The target is a PqqD family protein from Paracoccaceae.

Target sequence: MSKNKFEVPSESIVHEEFDGDLVILNLETGQYFGLNLTASLIWNALMQGASADSLASINGISSTLQSFITRLVDLGLVVETTSPGTQPDPVLKKSLEDASAAPDLEIYDDLSDLILADPIHDVDNAEGWPKMPGQS

Starting nanobody, numbered sequentially along the chain: QVQLQESGGGLVQPGGSLRLSCTASESTVIRIIMGWYRQISGKERELVARIFILIGETDYSDSVKGRFTITRDNTKNTVYLQMNSLKRGDTAVYYCNALILDRFIPSNIWGQGTQVTVSS

The predicted pose of the binder on its target:
């Protein structure tokens, strides 16, 4: 397990909360991600600077944590830094200890089409939109 | 249901300035992109300017670059279009557009439009 902090790799990765539900948006790809409660708590711990190592001792997530963090890395949502991580906030740690579900996320990718689609291109002779931020 | 309220249109002489504003009525959605399109009489609606609300990145049509500036005030759910050095060719109905995410459902929302007339 990594002893280092994780961070988002670009300003185009943003998150919002709806009644405790976390949604992460990648504005470069147009993907967005709905995180369950356990996943949201892990994300918040990582954003506060907690290391994967520090979270690995938590009973409810010890067997699933590494695969979930690997999934976040593979999706381009976080990157490991060279800076040492910390322990999670005690309130957050207790919430993780009380969580009953494995961390999971759902992937939605229909936002890319809406960002790229000209909302007036219902007519046949229209051309496509400019590219999304950060795309070549 | 999200609604967009535009204001700031009107009649102005060539070389003059106007500022449009567009306020979104619903605060529980994620606003991804807001901006303006315009419809010049007899032509299709075209992009004028847009801003990615969460990161502040902007796009402009070539015809308005250097003359128009889009800005945001996220505390008021409002975007502004400052239109300077207005030309007769800028005469159009200007429509506010928002790409929103309502939990997991994205959609485009349009305003009613506001007339801008550049005339002597």
């Amino acid at each position: 397990m990594s002893k280092n902090k994780f961070e988002v790799p670009s300003e185009s990765i943003v998150h919002e909360e709806f009644d405790g539900d976390l949604v992460i948006l990648n504005l470069e790809t147009g993907q967005y991600f709905g995180l369950n409660l356990t996943a949201s708590l892990i994300w918040n711990a990582l954003m506060q600077g907690a290391s994967a190592d520090s979270l690995a001792s938590i009973n409810g997530i010890s067997s699933t944590l590494q695969s979930f963090i690997t999934r976040l890395v593979d999706l381009g949502l976080v990157v490991e830094t060279t800076s040492p991580g910390t322990q999670p906030d005690p309130v957050l740690k207790k919430s993780l200890e009380d969580a009953s579900a494995a961390p999971d996320l759902e992937i939605y990718d229909d936002l890319s089409d809406l960002i790229l689609a000209d909302p007036i291109h219902d007519v046949d002779n229209a051309e496509g939109w400019p590219k999304m931020p950060g795309q070549s | 249901q999200v609604q967009l309220q535009e204001s700031g249109g009107g009649l102005v002489q060539p070389g003059g300035s106007l500022r449009l504003s567009c306020t979104a009525s619903e605060s529980t959605v994620i606003r991804i992109i807001m901006g303006w399109y315009r419809q010049i009489s007899g032509k299709e609606r075209e992009l004028v300017a847009r801003i990615f609300i969460l990161i502040g990145e902007t796009d402009y049509s070539d015809s308005v670059k250097g003359r128009f500036t889009i800005t945001r005030d996220n505390t008021k759910n409002t975007v502004y279009l400052q239109m300077n050095s207005l030309k007769r060719g800028d005469t159009a109905v200007y429509y506010c557009n928002a790409l929103i995410l309502d939990r997991f459902i994205p959609s485009n929302i349009w305003g009613q439009g506001t007339q801008v007339t550049v005339s002597s």

All structures and effects on binding described here are computational predictions, not experimental measurements.

The first variant, N97->D + L99->F + S107->D + N108->L in CDR3, ranks lower than the starting design, which remains the template. Binder L99 lies against target L111, L114 and I115, whereas F99 reaches only L114, and the pose shifts. The other changes add no contacts. A rigid ring may fit this aliphatic patch less well than leucine, though it is not tested alone.

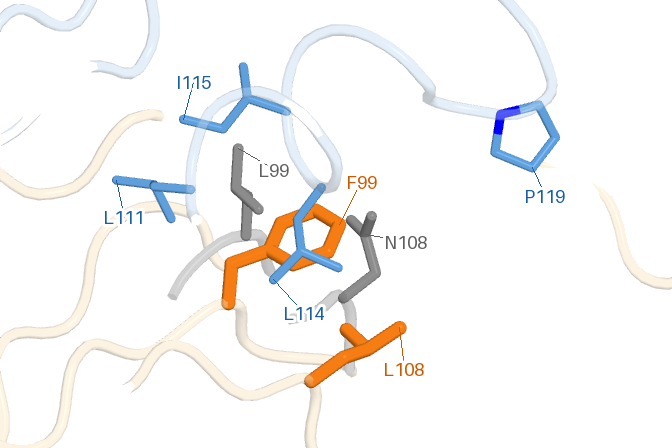
L99->F and N108->L near target L111, L114, I115 and P119, with old side chains in gray, new ones in orange and target residues in blue. Dashes in these pictures mark polar contacts in a single prediction; only those that persist from model to model count as bonds in the text.

L99->F + L101->P is predicted to impair binding severely. Besides altering position 99, it replaces the CDR3 leucine that rests on target Y32 with a proline, which restricts the backbone. The variant cannot be placed confidently on the target, so neither change can be singled out.

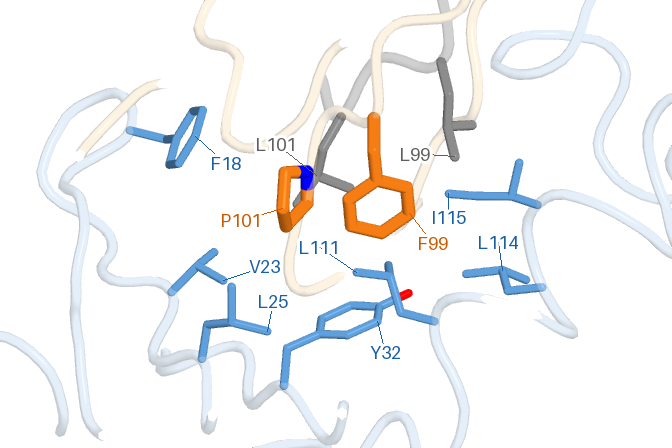
L99->F and L101->P near target Y32, L111, L114 and I115.

With F52->R + R103->M, predicted affinity decreases. In CDR2, F52 covers target I115 and P133; arginine gives up both and hydrogen-bonds to the backbone of target L27 in a shifted pose. In CDR3, M103 only grazes target F18, which R103 lies against. New contacts elsewhere apparently do not make up for the lost packing.

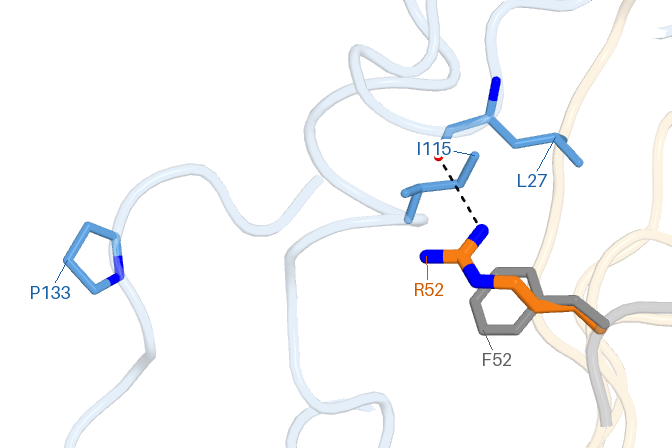
F52->R among target L27, I115 and P133.

I30->L + I32->S in CDR1 ranks far lower and yields no reliable model of the complex. In the template, I30 meets target E16 and F18, and I32 meets target L25. A small, polar serine would plausibly leave that leucine uncovered, although the reshaped side chain at 30 may also matter.

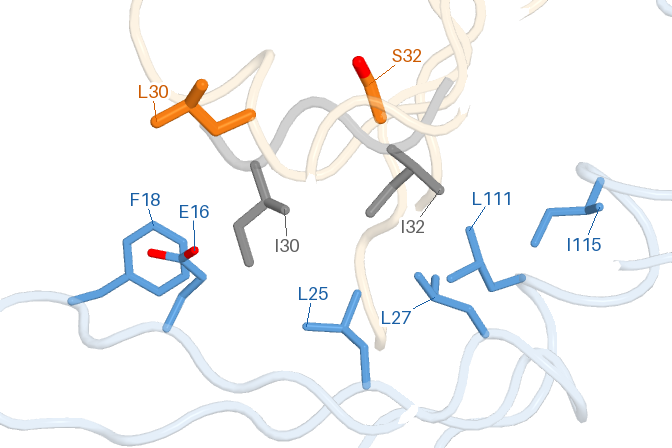
I30->L and I32->S, laid onto the template's pose, near target E16, F18 and L25.

L101->M + R103->N + F104->P + N108->P is predicted to weaken binding greatly, and the binder's placement becomes uncertain. Template F104 nestles against target Y32, G34 and Y108 and makes a backbone hydrogen bond to Y32. Proline has no amide hydrogen to donate, and two new prolines could distort CDR3.

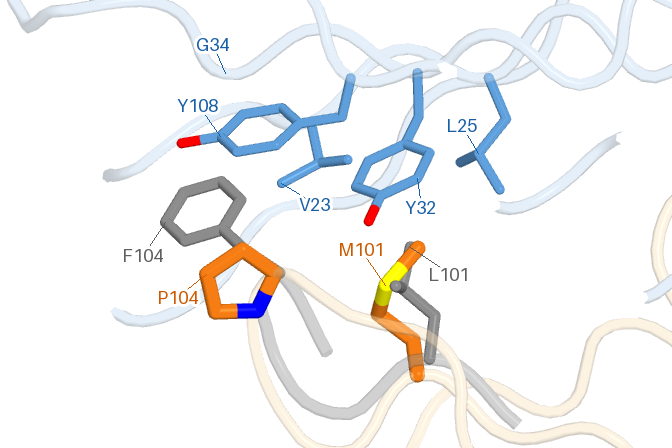
F104->P and L101->M, laid onto the template's pose, near target Y32, G34 and Y108.

E57->G + N97->P + F104->I + I105->T leaves predicted affinity about the same, and the template is kept. I104 retains the backbone bond and the contacts with target Y32 and Y108, suggesting that an aromatic ring is dispensable here. In the shifted pose, P97 gains target W129 while binder P106 loses target D110 and L114, so gains and losses may cancel.

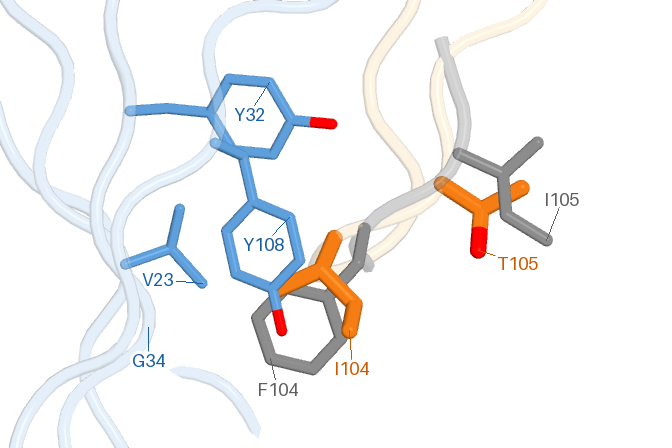
F104->I and I105->T near target V23, Y32, G34 and Y108.

F52->I + I53->T + L54->Y + D102->R ranks level with the template and is not carried forward. Like leucine, Y54 in CDR2 touches target V14, but it also reaches and hydrogen-bonds to target E16. As the pose moves, I52 loses the phenylalanine's contacts with target I115 and P133, perhaps offsetting that gain. Positions 53 and 102 make no steady contact.

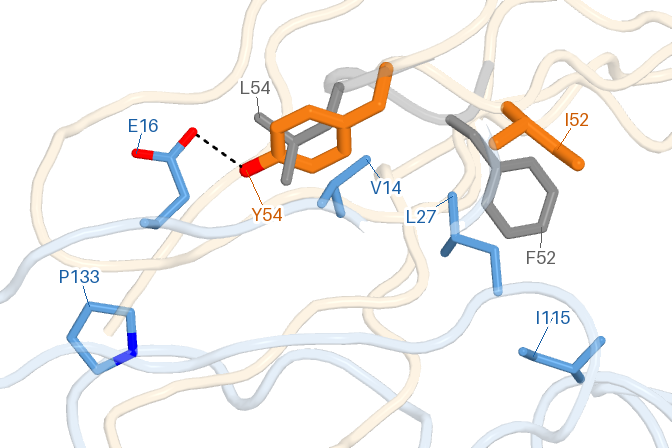
L54->Y and F52->I near target V14, E16, L27, I115 and P133.

For L99->F + F104->M, predicted affinity decreases. M104 keeps target Y32, Y108 and the backbone bond, and trades G34 for V23. F99 again holds only target L114, and binder P106 loses that residue in the shifted pose. The repeated loss of target L111 and I115 makes F99 the likelier cause.

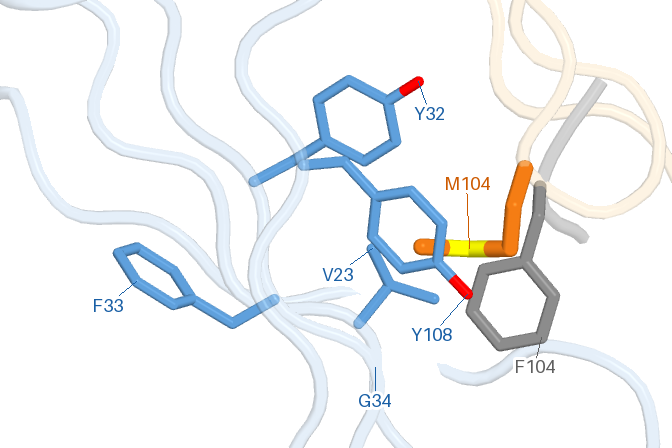
F104->M among target V23, Y32, G34 and Y108.

L54->Y + N108->F is predicted to improve binding and becomes the template. Y54 spans target V14 and L27, where leucine reached only V14. At the end of CDR3, N108 merely brushes target L114, whereas F108 settles against L114 and P119. Binder T28 also picks up target E16 and F18. Both rings plausibly bury more nonpolar surface, but their shares cannot be separated.

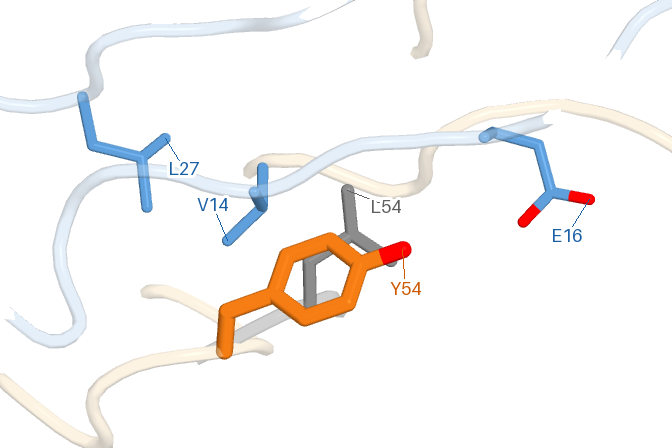
L54->Y beside target V14, E16 and L27.

I33->L + Y54->N + L101->Y + F108->P ranks far below the new template, with no dependable pose. It removes both newly added rings, reshapes the side chain facing target I115 and puts a bulkier one against target Y32. Any of these could contribute.

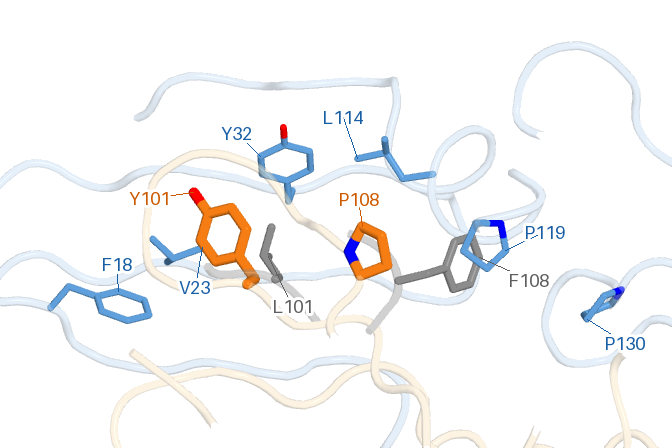
L101->Y and F108->P near target Y32, L114 and P119.

Y54->F + I55->H is predicted to weaken binding. F54 still covers target V14 and L27, but H55 only skims target E11, which I55 contacts. Binder R50 loses its hydrogen bond to the backbone of target I115, and T28 leaves target E16 and F18. The contacts do not reveal whether the missing hydroxyl or the histidine is responsible.

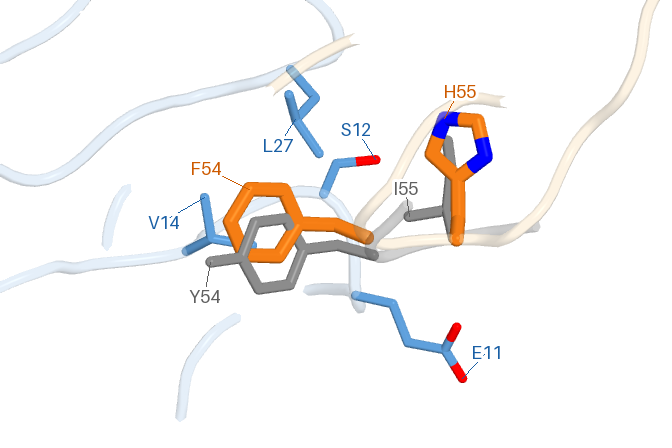
Y54->F and I55->H near target E11, V14 and L27.

With I32->R + Y54->R + L101->I + F108->L, predicted affinity falls sharply and no trustworthy pose emerges. In the template, I32 sits among target L25, L111 and I115, and Y54 against target V14 and L27. Burying charged arginines on these hydrophobic surfaces is probably costly, though the two CDR3 changes may add to the loss.

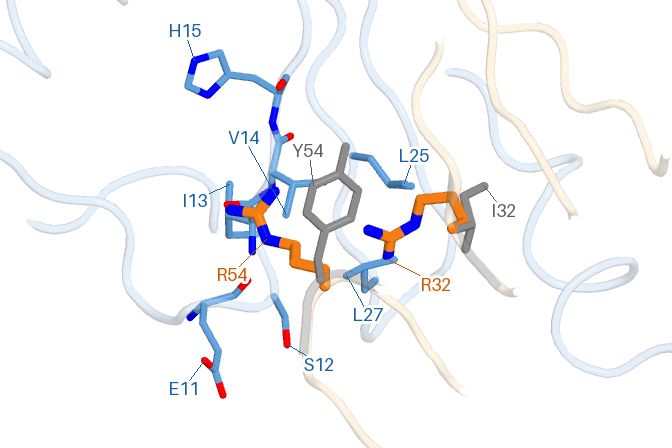
I32->R and Y54->R, laid onto the template's pose, near target V14, L25 and L27.

D102->M + F108->L ranks lower. Position 102 is at the fringe of target F18 with either side chain. L108, however, loses target L114 and scarcely reaches P119, and framework W110 loses target I120. This points to the smaller side chain at 108 as the main cost.

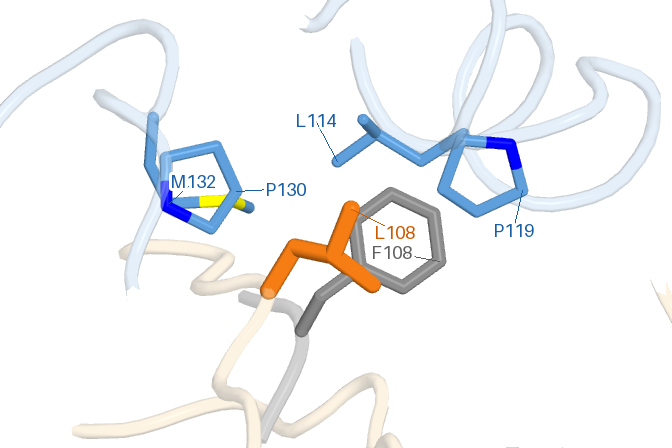
F108->L near target L114, P119, P130 and M132.

I33->V + F52->I + E57->D + F104->L is predicted to strengthen binding, and all four changes enter the template. V33 and I52 both keep target I115, while position 57 still has no steady partner. L104 preserves the backbone bond and fits against target V23, Y32, G34 and Y108. Binder I30 gains target F18 and V23, and L101 gains target L25, although the salt bridge from R103 to target D21 and the contact of F108 with target L114 are lost. Smaller hydrophobic side chains may let the loops settle closer, but no single change can be credited.

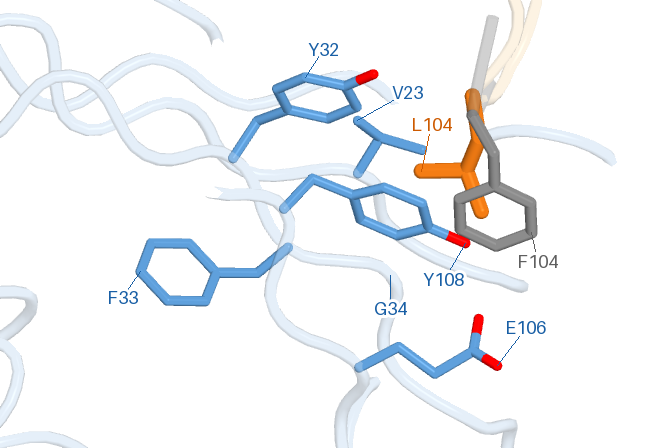
F104->L among target V23, Y32, G34 and Y108.

R50->K + Y54->L + L99->F + L101->N is predicted to impair binding severely, leaving the pose unresolved. The shorter lysine may miss the hydrogen bond that R50 makes to the backbone of target I115, and polar asparagine seems a poor match for target L25 and Y32. The variant also drops the ring at 54 and repeats F99.

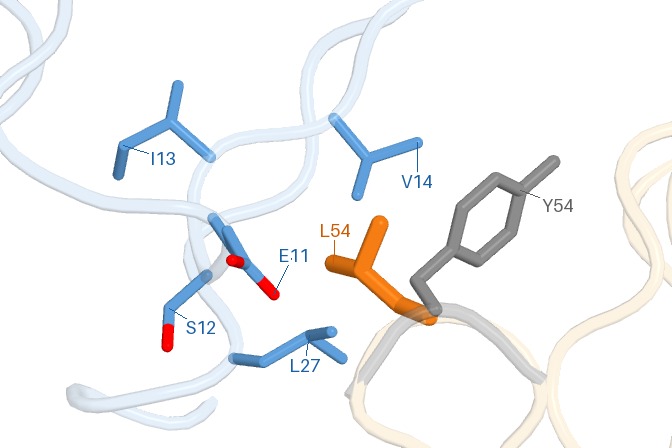
Y54->L, laid onto the template's pose, near target V14 and L27.

T28->V + L101->Y ranks much lower. V28 in CDR1 touches target F18 just as threonine does. Y101 keeps target Y32 but exchanges L25 for V23. Meanwhile, binder R103 and L104 lose their hydrogen bonds to the backbone of target F18 and Y32, respectively, and L99 loses target I115. The bulky tyrosine probably unseats its CDR3 neighbors.

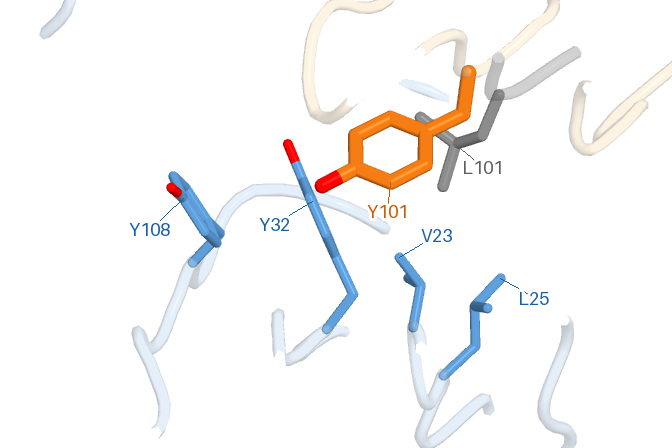
L101->Y among target V23, L25, Y32 and Y108.

With Y54->L + F108->L, predicted affinity decreases steeply. L54 still reaches target V14 and adds E16. Template F108 lies among target A117, P119, V123 and P130, whereas L108 meets L114 and D118 instead. The pose shifts, CDR1 loses several contacts, and binder D59 comes close to the like-charged target E127. The result supports keeping the two rings, with the clearer local loss at 108.

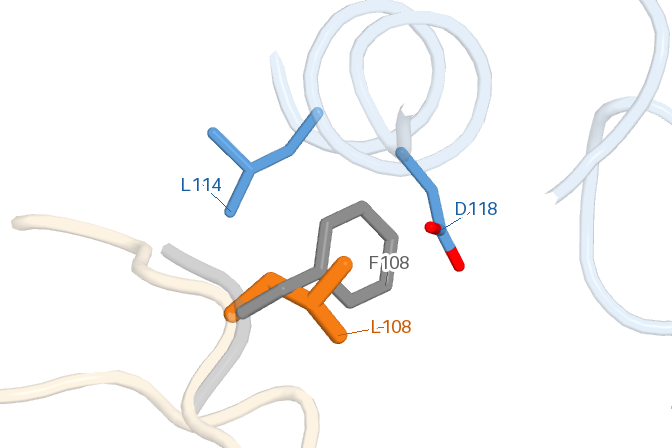
F108->L near target L114 and D118, with the old binder laid onto the new pose.

The best design carries I33->V + F52->I + L54->Y + E57->D + F104->L + N108->F. It ranks far higher than the start, and its interface is modelled with confidence.

Final sequence: QVQLQESGGGLVQPGGSLRLSCTASESTVIRIVMGWYRQISGKERELVARIIIYIGDTDYSDSVKGRFTITRDNTKNTVYLQMNSLKRGDTAVYYCNALILDRLIPSFIWGQGTQVTVSS

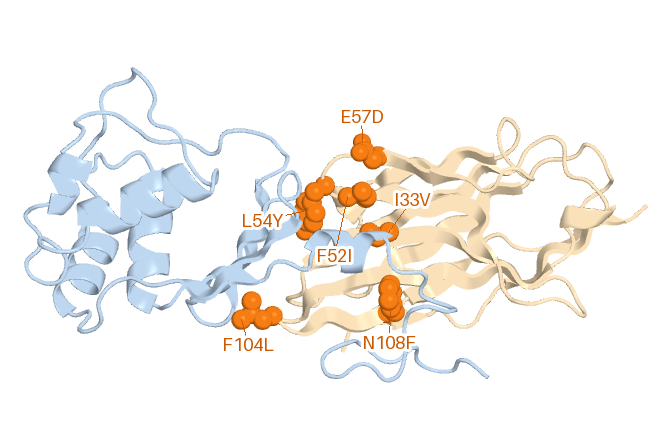
The final complex, with the target in pale blue, the binder in pale orange and side chains that differ from the start as orange spheres.

The predictions favor a largely hydrophobic binder surface with closely matched side chains. On the target's strands, F18, V23, L25, Y32 and Y108 are covered by binder I30, I32, L101 and L104, with tyrosine at 54 over target V14. Position 104 tolerates more than one hydrophobic shape, while every variant that replaces L101 ranks far lower. Around target L114 and I115, the preferred side chains are aliphatic: I32, V33, I52 and L99. The target loop around P119 and P130 suits an aromatic residue at 108, backed by framework Y37 and W110. Polar contacts worth preserving are the hydrogen bonds from binder R50, R103 and L104 to the backbone of target I115, F18 and Y32, respectively, and the salt bridge from R103 to target D19.

Since changes are only tested in combination, the cautions remain inferences. The predictions disfavor rings at 99 and 101, polar or charged residues at 32 and 52, replacement of Y54 or F108, and prolines at 101, 104 or 108.